# Shaping a nanobody against a bacterial ACT domain-containing protein

The site on this bacterial ACT domain-containing protein mixes charged side chains and exposed loop backbone with aromatic and aliphatic groups. A binder must cover the nonpolar surface while leaving the polar groups in water or giving them new partners. The binder here is a nanobody (VHH). Every structure and outcome that follows is computed, and none has been measured.

Target sequence: MKTTPYMAMMGTSSQRLRFLPGRFQIDHHPTGHVPPVDVDWLVMVRAPDGLTVVRHAEAAPAQAWLALYSGDTAHELEATGMLSALLVPLKDAGISVFVGSTFEADVVLVPEARRDDAVQALRRAGHHVA

Starting nanobody: QVQLVESGGGLVQPGGSLRLSCAASGFALKDYFLYWVRQAPGKGPEWLSHMGVFGLSIKYTDSVKGRFTISRDNAKNTLYLQMNSLKPDDTAVYYCVARDPSYDDLDYWGQGTQVTVSS

Computed backbone of the complex, before any changes:
Amino acid sequence: MKTTPYMAMMGTSSQRLRFLPGRFQIDHHPTGHVPPVDVDWLVMVRAPDGLTVVRHAEAAPAQAWLALYSGDTAHELEATGMLSALLVPLKDAGISVFVGSTFEADVVLVPEARRDDAVQALRRAGHHVA
Amino acid sequence: QVQLVESGGGLVQPGGSLRLSCAASGFALKDYFLYWVRQAPGKGPEWLSHMGVFGLSIKYTDSVKGRFTISRDNAKNTLYLQMNSLKPDDTAVYYCVARDPSYDDLDYWGQGTQVTVSS
Repeated sequence: MKTTPYMAMMGTSSQRLRFLPGRFQIDHHPTGHVPPVDVDWLVMVRAPDGLTVVRHAEAAPAQAWLALYSGDTAHELEATGMLSALLVPLKDAGISVFVGSTFEADVVLVPEARRDDAVQALRRAGHHVA
Repeated sequence: QVQLVESGGGLVQPGGSLRLSCAASGFALKDYFLYWVRQAPGKGPEWLSHMGVFGLSIKYTDSVKGRFTISRDNAKNTLYLQMNSLKPDDTAVYYCVARDPSYDDLDYWGQGTQVTVSS
């Protein structure tokens, strides 16, 4: 009898989250833009609409984001439901997000102005936020 | 207790080299913006070098660019400044500074280490 993926996902539905240090900004560059190598980037995504770079914010960003990291409860790349378990409570709370998955975890950005609301929503969903 | 302690200063001849160390306790350096700052006698502070939290953004003021190198060892929780081709004008007290990226105006400073470059 094989262990079902549903039970494995249910066992990891409560995740340990922490904010990565600092504030972030999200930059968008045109298609073909050379990726910056000398900035403190967190996420880079090349897509048909261009290059998106999440990086540590400059001193006075117009919009600042905070990054929640789920890697303290590392999961396999093929695991399902791990990201949605974070996004559903944030969506239900009306909080905008930006997401970058890593090999064993997720990084979910929320607006700095929504920090306390995001923490509350995630804790009500059964997650631990440090 | 948050603490930064610089070491490695001393007397060196012009053209010589020194490596400064800054050991942190009570917090992890990998989580902070990091700087080296020096203050020569009778002068204001000069911010020499910066390292971003992820260590990818590294910057130097023109007076030390190409001669000084900032680096960090996260396992030892220590920041370094390698100083080569030292000149008498480099004589100063050298400080490491850690700035909490979540609090723009909060800086932690070490007590400083003296570097003297003279023949």

Numbering runs sequentially along each chain and follows no antibody scheme. At the start, the binder's CDR2 residues V53 to S57 form backbone hydrogen bonds with target D40, while binder F54 nestles among target F24, D40, W41, L42 and H56. In CDR1, D31 rests against target P21. In CDR3, P101 meets target P21 and G22, and D104 forms a salt bridge with target R23. Each round modifies the template, meaning the best design so far.

## Round 1: F54L, G55E, S102R

With F54L, G55E and S102R, the binder is predicted to bind far less readily. The variant cannot be placed reliably, so its contacts are unknown. Leucine removes the ring beside target F24 and W41, glutamate brings negative charge near target D40, and arginine replaces a serine that grazes target G22. Any of these could be responsible, and the starting design remains the template.

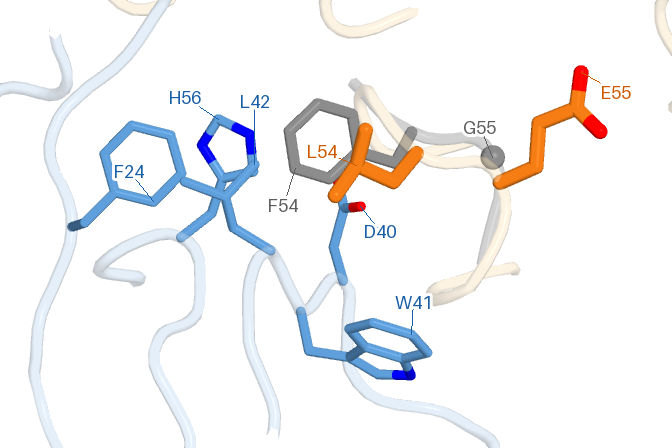
Binder F54L and G55E near target F24, D40, W41, L42 and H56, with old side chains gray, new ones orange and target residues blue. The close-ups each come from a single predicted structure, whose polar contacts are dashed; only those that persist from model to model count as bonds in the text.

## Round 2: H50F

Predicted affinity for the H50F variant goes up sharply. In CDR2, histidine makes no lasting contact, whereas phenylalanine lies against target E58. That glutamate also gains a hydrogen bond from binder S57 and a salt bridge with binder K59. The nonpolar ring plausibly supports the glutamate's methylene groups and positions its carboxylate for these partners. H50F enters the template.

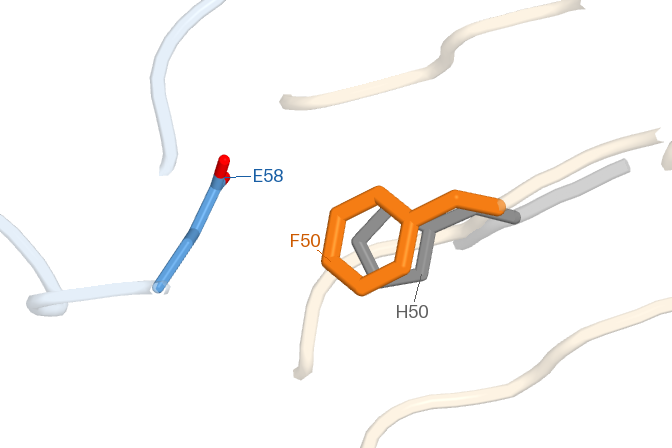
Binder H50F beside target E58.

## Round 3: G52N, G55D, S102L

Consider G52N, G55D and S102L, which together greatly worsen modelled binding. No dependable complex emerges. In the template, both CDR2 glycines lie near target D40, and binder S102 hydrogen-bonds to the backbone of target G22. Added side chains may crowd the CDR2 turn, aspartate may repel D40, and leucine has no hydroxyl to offer. The template is unchanged.

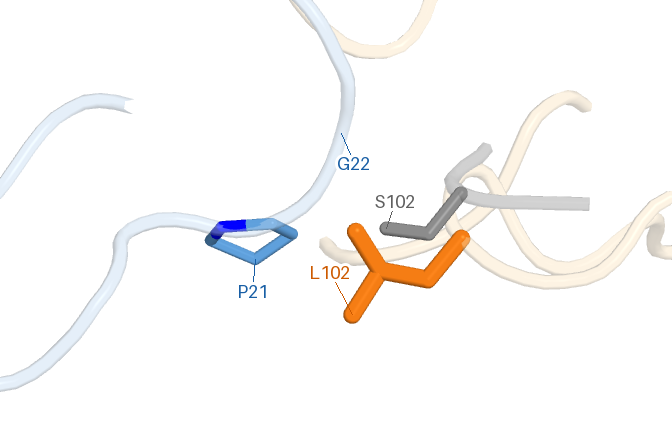
Binder S102L near target P21 and G22, with the variant laid onto the template's pose.

## Round 4: F54L, L56Y

The F54L, L56Y variant shows much poorer predicted binding. Its position on the target is uncertain. Leucine may fill the hydrophobic space around binder F54 less completely, while tyrosine may be too bulky where binder L56 meets target D40 and W41. The effects cannot be separated, and neither replacement is kept.

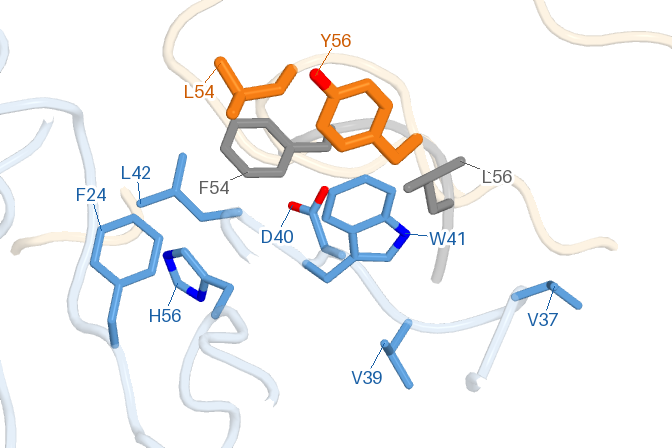
Binder F54L and L56Y among target F24, D40, W41, L42 and H56.

## Round 5: F33P, S102Y

Given F33P and S102Y, the binder is expected to bind far less readily. There is no trustworthy structure to inspect. Proline removes a CDR1 ring that touches target E58 in the template, and it may distort the backbone. Tyrosine replaces the serine bonded to target G22. Neither can be blamed individually, and the template stands.

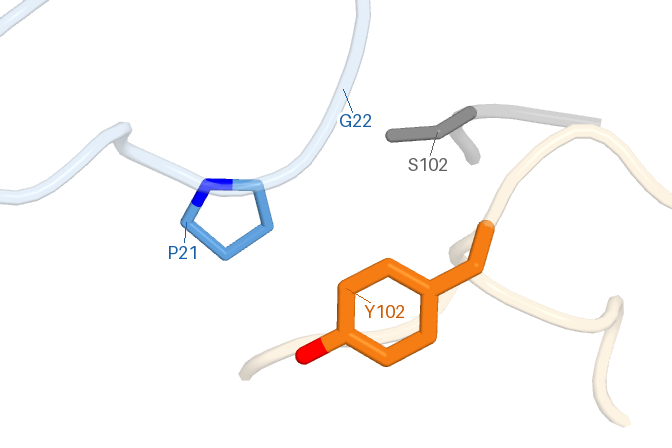
Binder S102Y near target P21 and G22, with the variant superimposed on the template's pose.

## Round 6: F33I

Predicted affinity for the F33I variant goes down steeply. This replacement alone leaves the binder without a well-defined placement. Isoleucine is still hydrophobic, so the flat ring of F33 probably matters, either against target E58 or in supporting the binder's own loops. F33 stays.

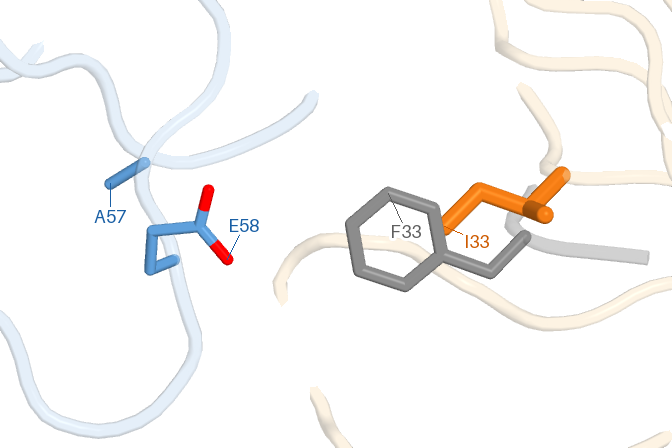
Binder F33I beside target A57 and E58.

## Round 7: L56R

Consider L56R, which worsens predicted binding. Like leucine, arginine makes a backbone hydrogen bond to target D40 and leans on D40 and W41. Binder Y103 even gains hydrogen bonds to the backbone of target A57 and A59. These contacts do not explain the loss, but a positive charge beside an acid is evidently no guarantee of improvement. The template keeps L56.

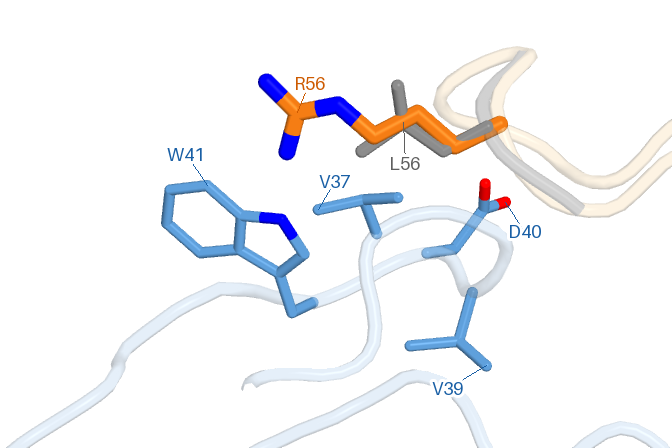
Binder L56R near target V37, V39, D40 and W41.

## Round 8: V53I

The V53I variant shows essentially unchanged binding in the model. Both CDR2 residues contact target H56 and hydrogen-bond through the backbone to target D40. The extra methylene group appears to fit without finding a new partner, and the template retains valine.

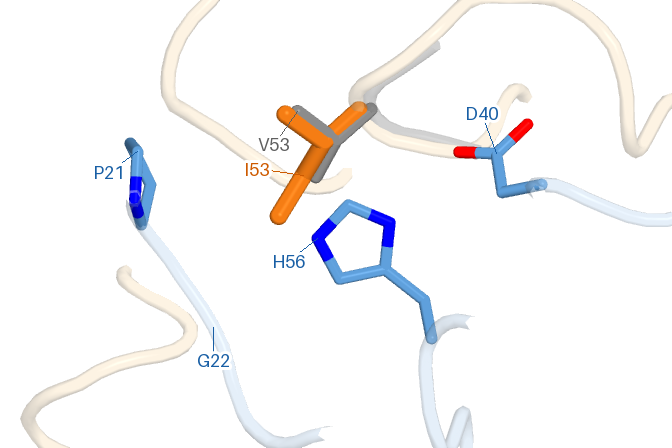
Binder V53I near target P21, G22, D40 and H56.

## Round 9: F33M, F50I, S102R

Carrying F33M, F50I and S102R, the binder is predicted to bind much less readily. No reliable arrangement is found. Both rings that contact target E58 are gone, and the serine bonded to target G22 becomes an arginine that might be repelled by neighbouring target R23. All of these replacements are discarded.

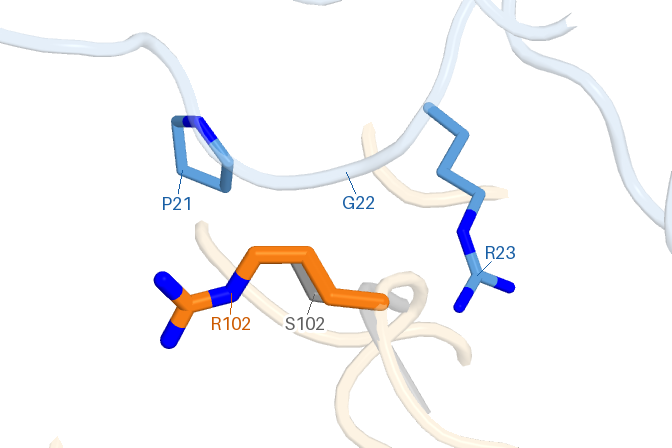
Binder S102R near target P21, G22 and R23, with the variant laid onto the template's pose.

## Round 10: F33M

Computed affinity for the F33M variant drops sharply. Methionine fails to maintain the contact that phenylalanine makes with target E58. Neither this flexible chain nor branched isoleucine substitutes for F33, which strengthens the inference that a broad, rigid ring is needed. The template is retained.

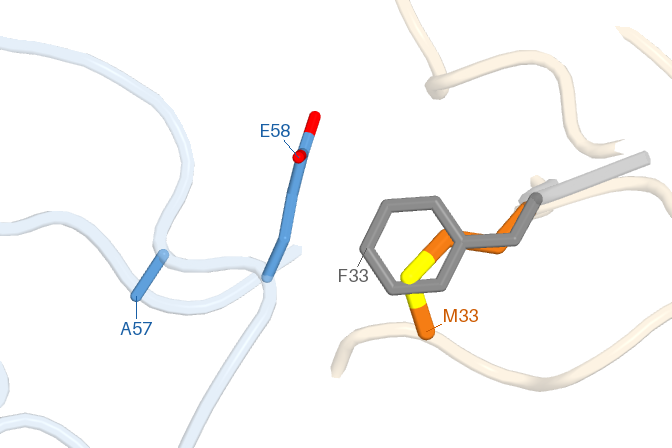
Binder F33M beside target A57 and E58.

## Round 11: Y32H, S102Y, D104Y

Consider Y32H, S102Y and D104Y, which together improve predicted binding. Binder Y102 exchanges serine's bond to target G22 for a backbone hydrogen bond to target R23. It also lies against target R23, L66 and E112 and hydrogen-bonds to E112. Binder Y104 gives up the salt bridge but spreads across target R23 and A57 to A60, bonding to the backbone of A57.

Tyrosine seems suited to this surface because its ring covers alanines and the carbon stems of charged residues, while its hydroxyl can satisfy polar groups. Binder position 32 has no persistent contact before or after, although no replacement can be credited alone. The result also suggests that proline was the larger problem in round 5. All three replacements join the template.

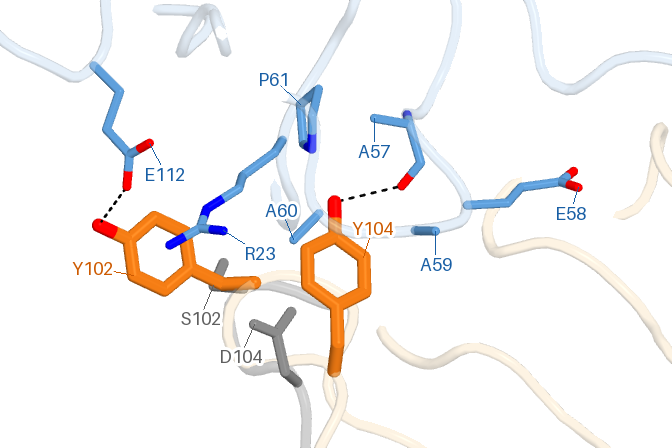
Binder D104Y and S102Y with target R23, A57 to P61 and E112.

## Round 12: F50Q, L56N

The F50Q, L56N variant shows poorer modelled binding. Glutamine only brushes target E58, where phenylalanine sat firmly. Asparagine still touches target W41 and now bonds to its backbone, but loses leucine's contacts with target D40. Binder G55 and S57 also lose their backbone bonds to D40, and S57 its bond to E58. New contacts elsewhere, including binder F33 with target H56, apparently do not repay the disrupted network. The template stays as it is.

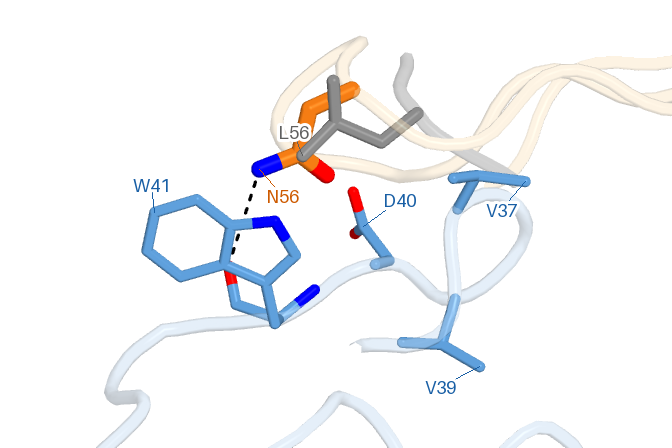
Binder L56N near target V37, V39, D40 and W41.

## Round 13: G52N, Y102F, Y104L

With G52N, Y102F and Y104L, the binder is expected to bind far less readily. Its contacts cannot be assigned with confidence. CDR3 loses the hydroxyls that probably bond to target E112 and A57, along with the ring at position 104, and asparagine may crowd CDR2 near target D40. None is carried forward.

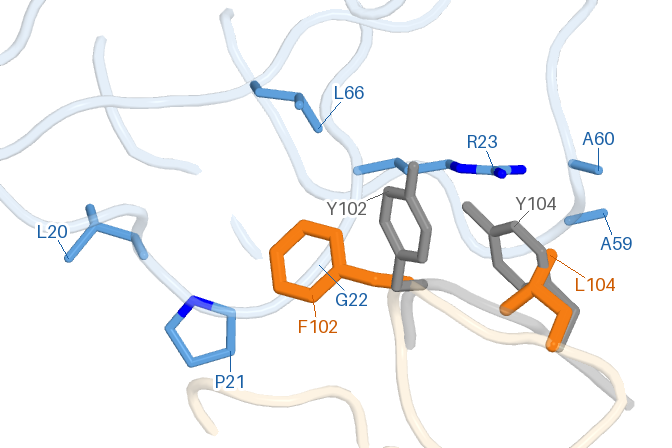
Binder Y104L and Y102F near target R23, A59, A60 and L66, with the variant overlaid on the template's pose.

## Round 14: F50D, S57E, Y102R

Predicted affinity for the F50D, S57E, Y102R variant falls steeply. No credible complex results, but charge repulsion is a reasonable suspect. Acids replace binder residues that contact target E58 and D40, while arginine replaces a tyrosine lying against target R23. The template is unchanged.

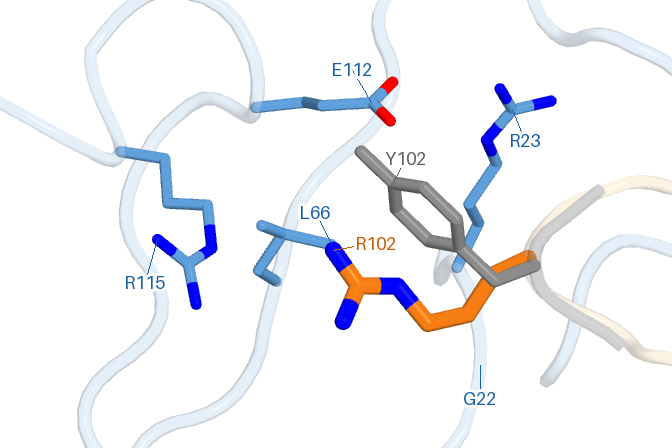
Binder Y102R among target G22, R23, L66, E112 and R115.

## Round 15: V53I, Y103D

Consider V53I with Y103D, a pairing that improves computed binding. Isoleucine keeps valine's contacts with target D40 and H56 and now reaches target P21. Binder position 103 makes no sustained contact in either form. Nearby, binder Y102 settles against target G22 and bonds to its backbone while losing its bond to target E112, and binder P101 leaves target P21 and G22.

Because V53I alone was neutral in round 8, the gain may come from Y103D reshaping CDR3, or from isoleucine fitting better in this altered setting. Both replacements enter the template.

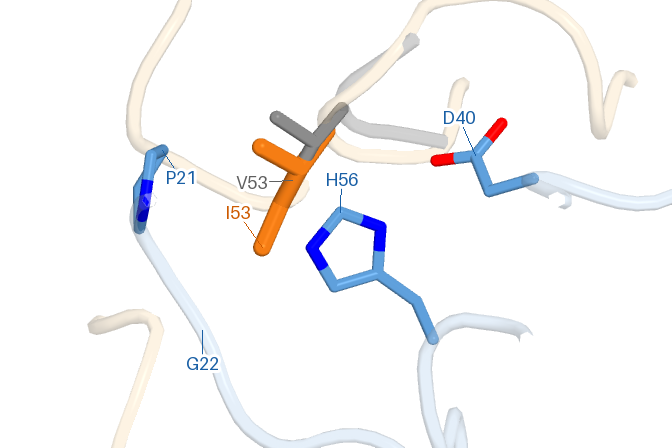
Binder V53I with target P21, G22, D40 and H56.

## Round 16: D31Y, L56T, Y104L

The D31Y, L56T, Y104L variant shows far poorer predicted binding. Its placement is unresolved. Tyrosine adds bulk where binder D31 meets target P21, threonine offers target W41 less nonpolar surface, and leucine cannot supply a side-chain hydrogen bond to target A57. Each could contribute, and none is kept.

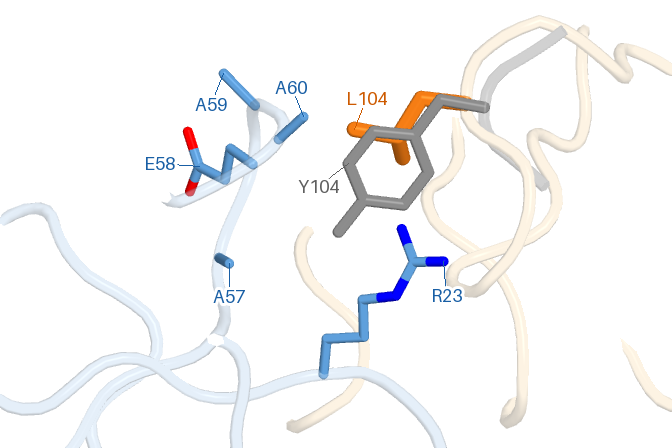
Binder Y104L beside target R23 and A57 to A60.

## Round 17: F33L, Y102T

Bearing F33L and Y102T, the binder is predicted to bind much less readily. Again no binding geometry can be trusted. Leucine removes the ring beside target E58, in line with the earlier losses at binder position 33, and threonine is probably too short to span target G22, R23 and L66. The template stands.

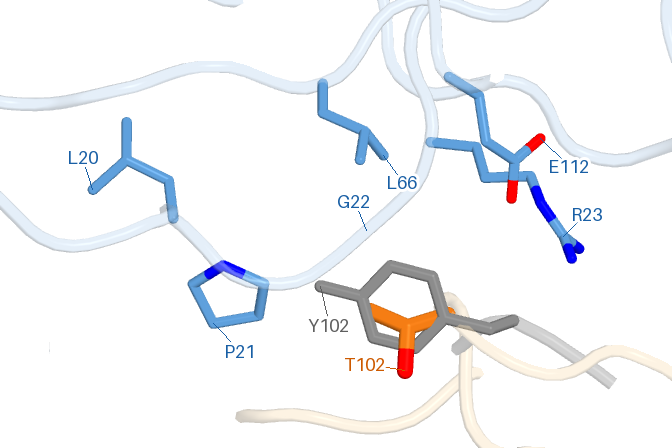
Binder Y102T near target G22, R23, L66 and E112.

## The final design and what the target favors

The best design is the template from round 15, carrying Y32H, H50F, V53I, S102Y, Y103D and D104Y. Its predicted binding is far better than that of the starting nanobody, and its interface is modelled with confidence.

Final nanobody: QVQLVESGGGLVQPGGSLRLSCAASGFALKDHFLYWVRQAPGKGPEWLSFMGIFGLSIKYTDSVKGRFTISRDNAKNTLYLQMNSLKPDDTAVYYCVARDPYDYDLDYWGQGTQVTVSS

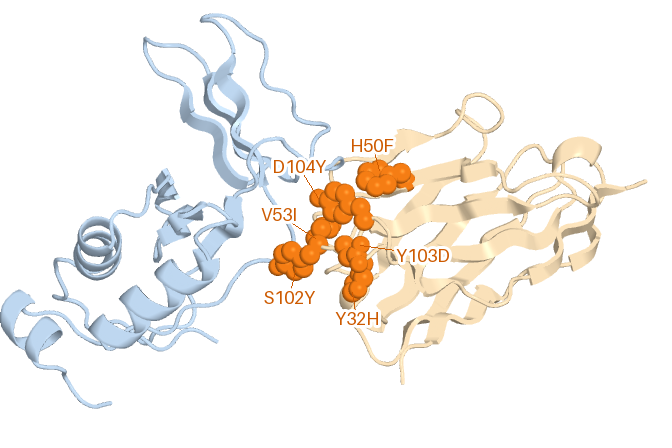
The final complex, with the target pale blue, the binder pale orange and side chains that differ from the start as orange spheres.

The predictions favor a CDR2 whose backbone, from position 53 to 57, engages target D40. Valine or isoleucine fits at 53, F54 occupies the hydrophobic patch around target F24, W41 and L42, and L56 covers W41. Target E58 is best served by phenylalanines at binder positions 33 and 50, with S57 and K59 as polar partners. In CDR3, tyrosines at 102 and 104 are favored for covering target R23, L66 and the A57 to A60 loop.

The clearest predicted penalties come from replacing the ring of binder F33 with an aliphatic chain and, less severely, from arginine at 56. Combined replacements also argue, with less certainty, against enlarging the binder's G52 or G55, shrinking its F54, Y102 or Y104, and placing acids beside target D40 or E58.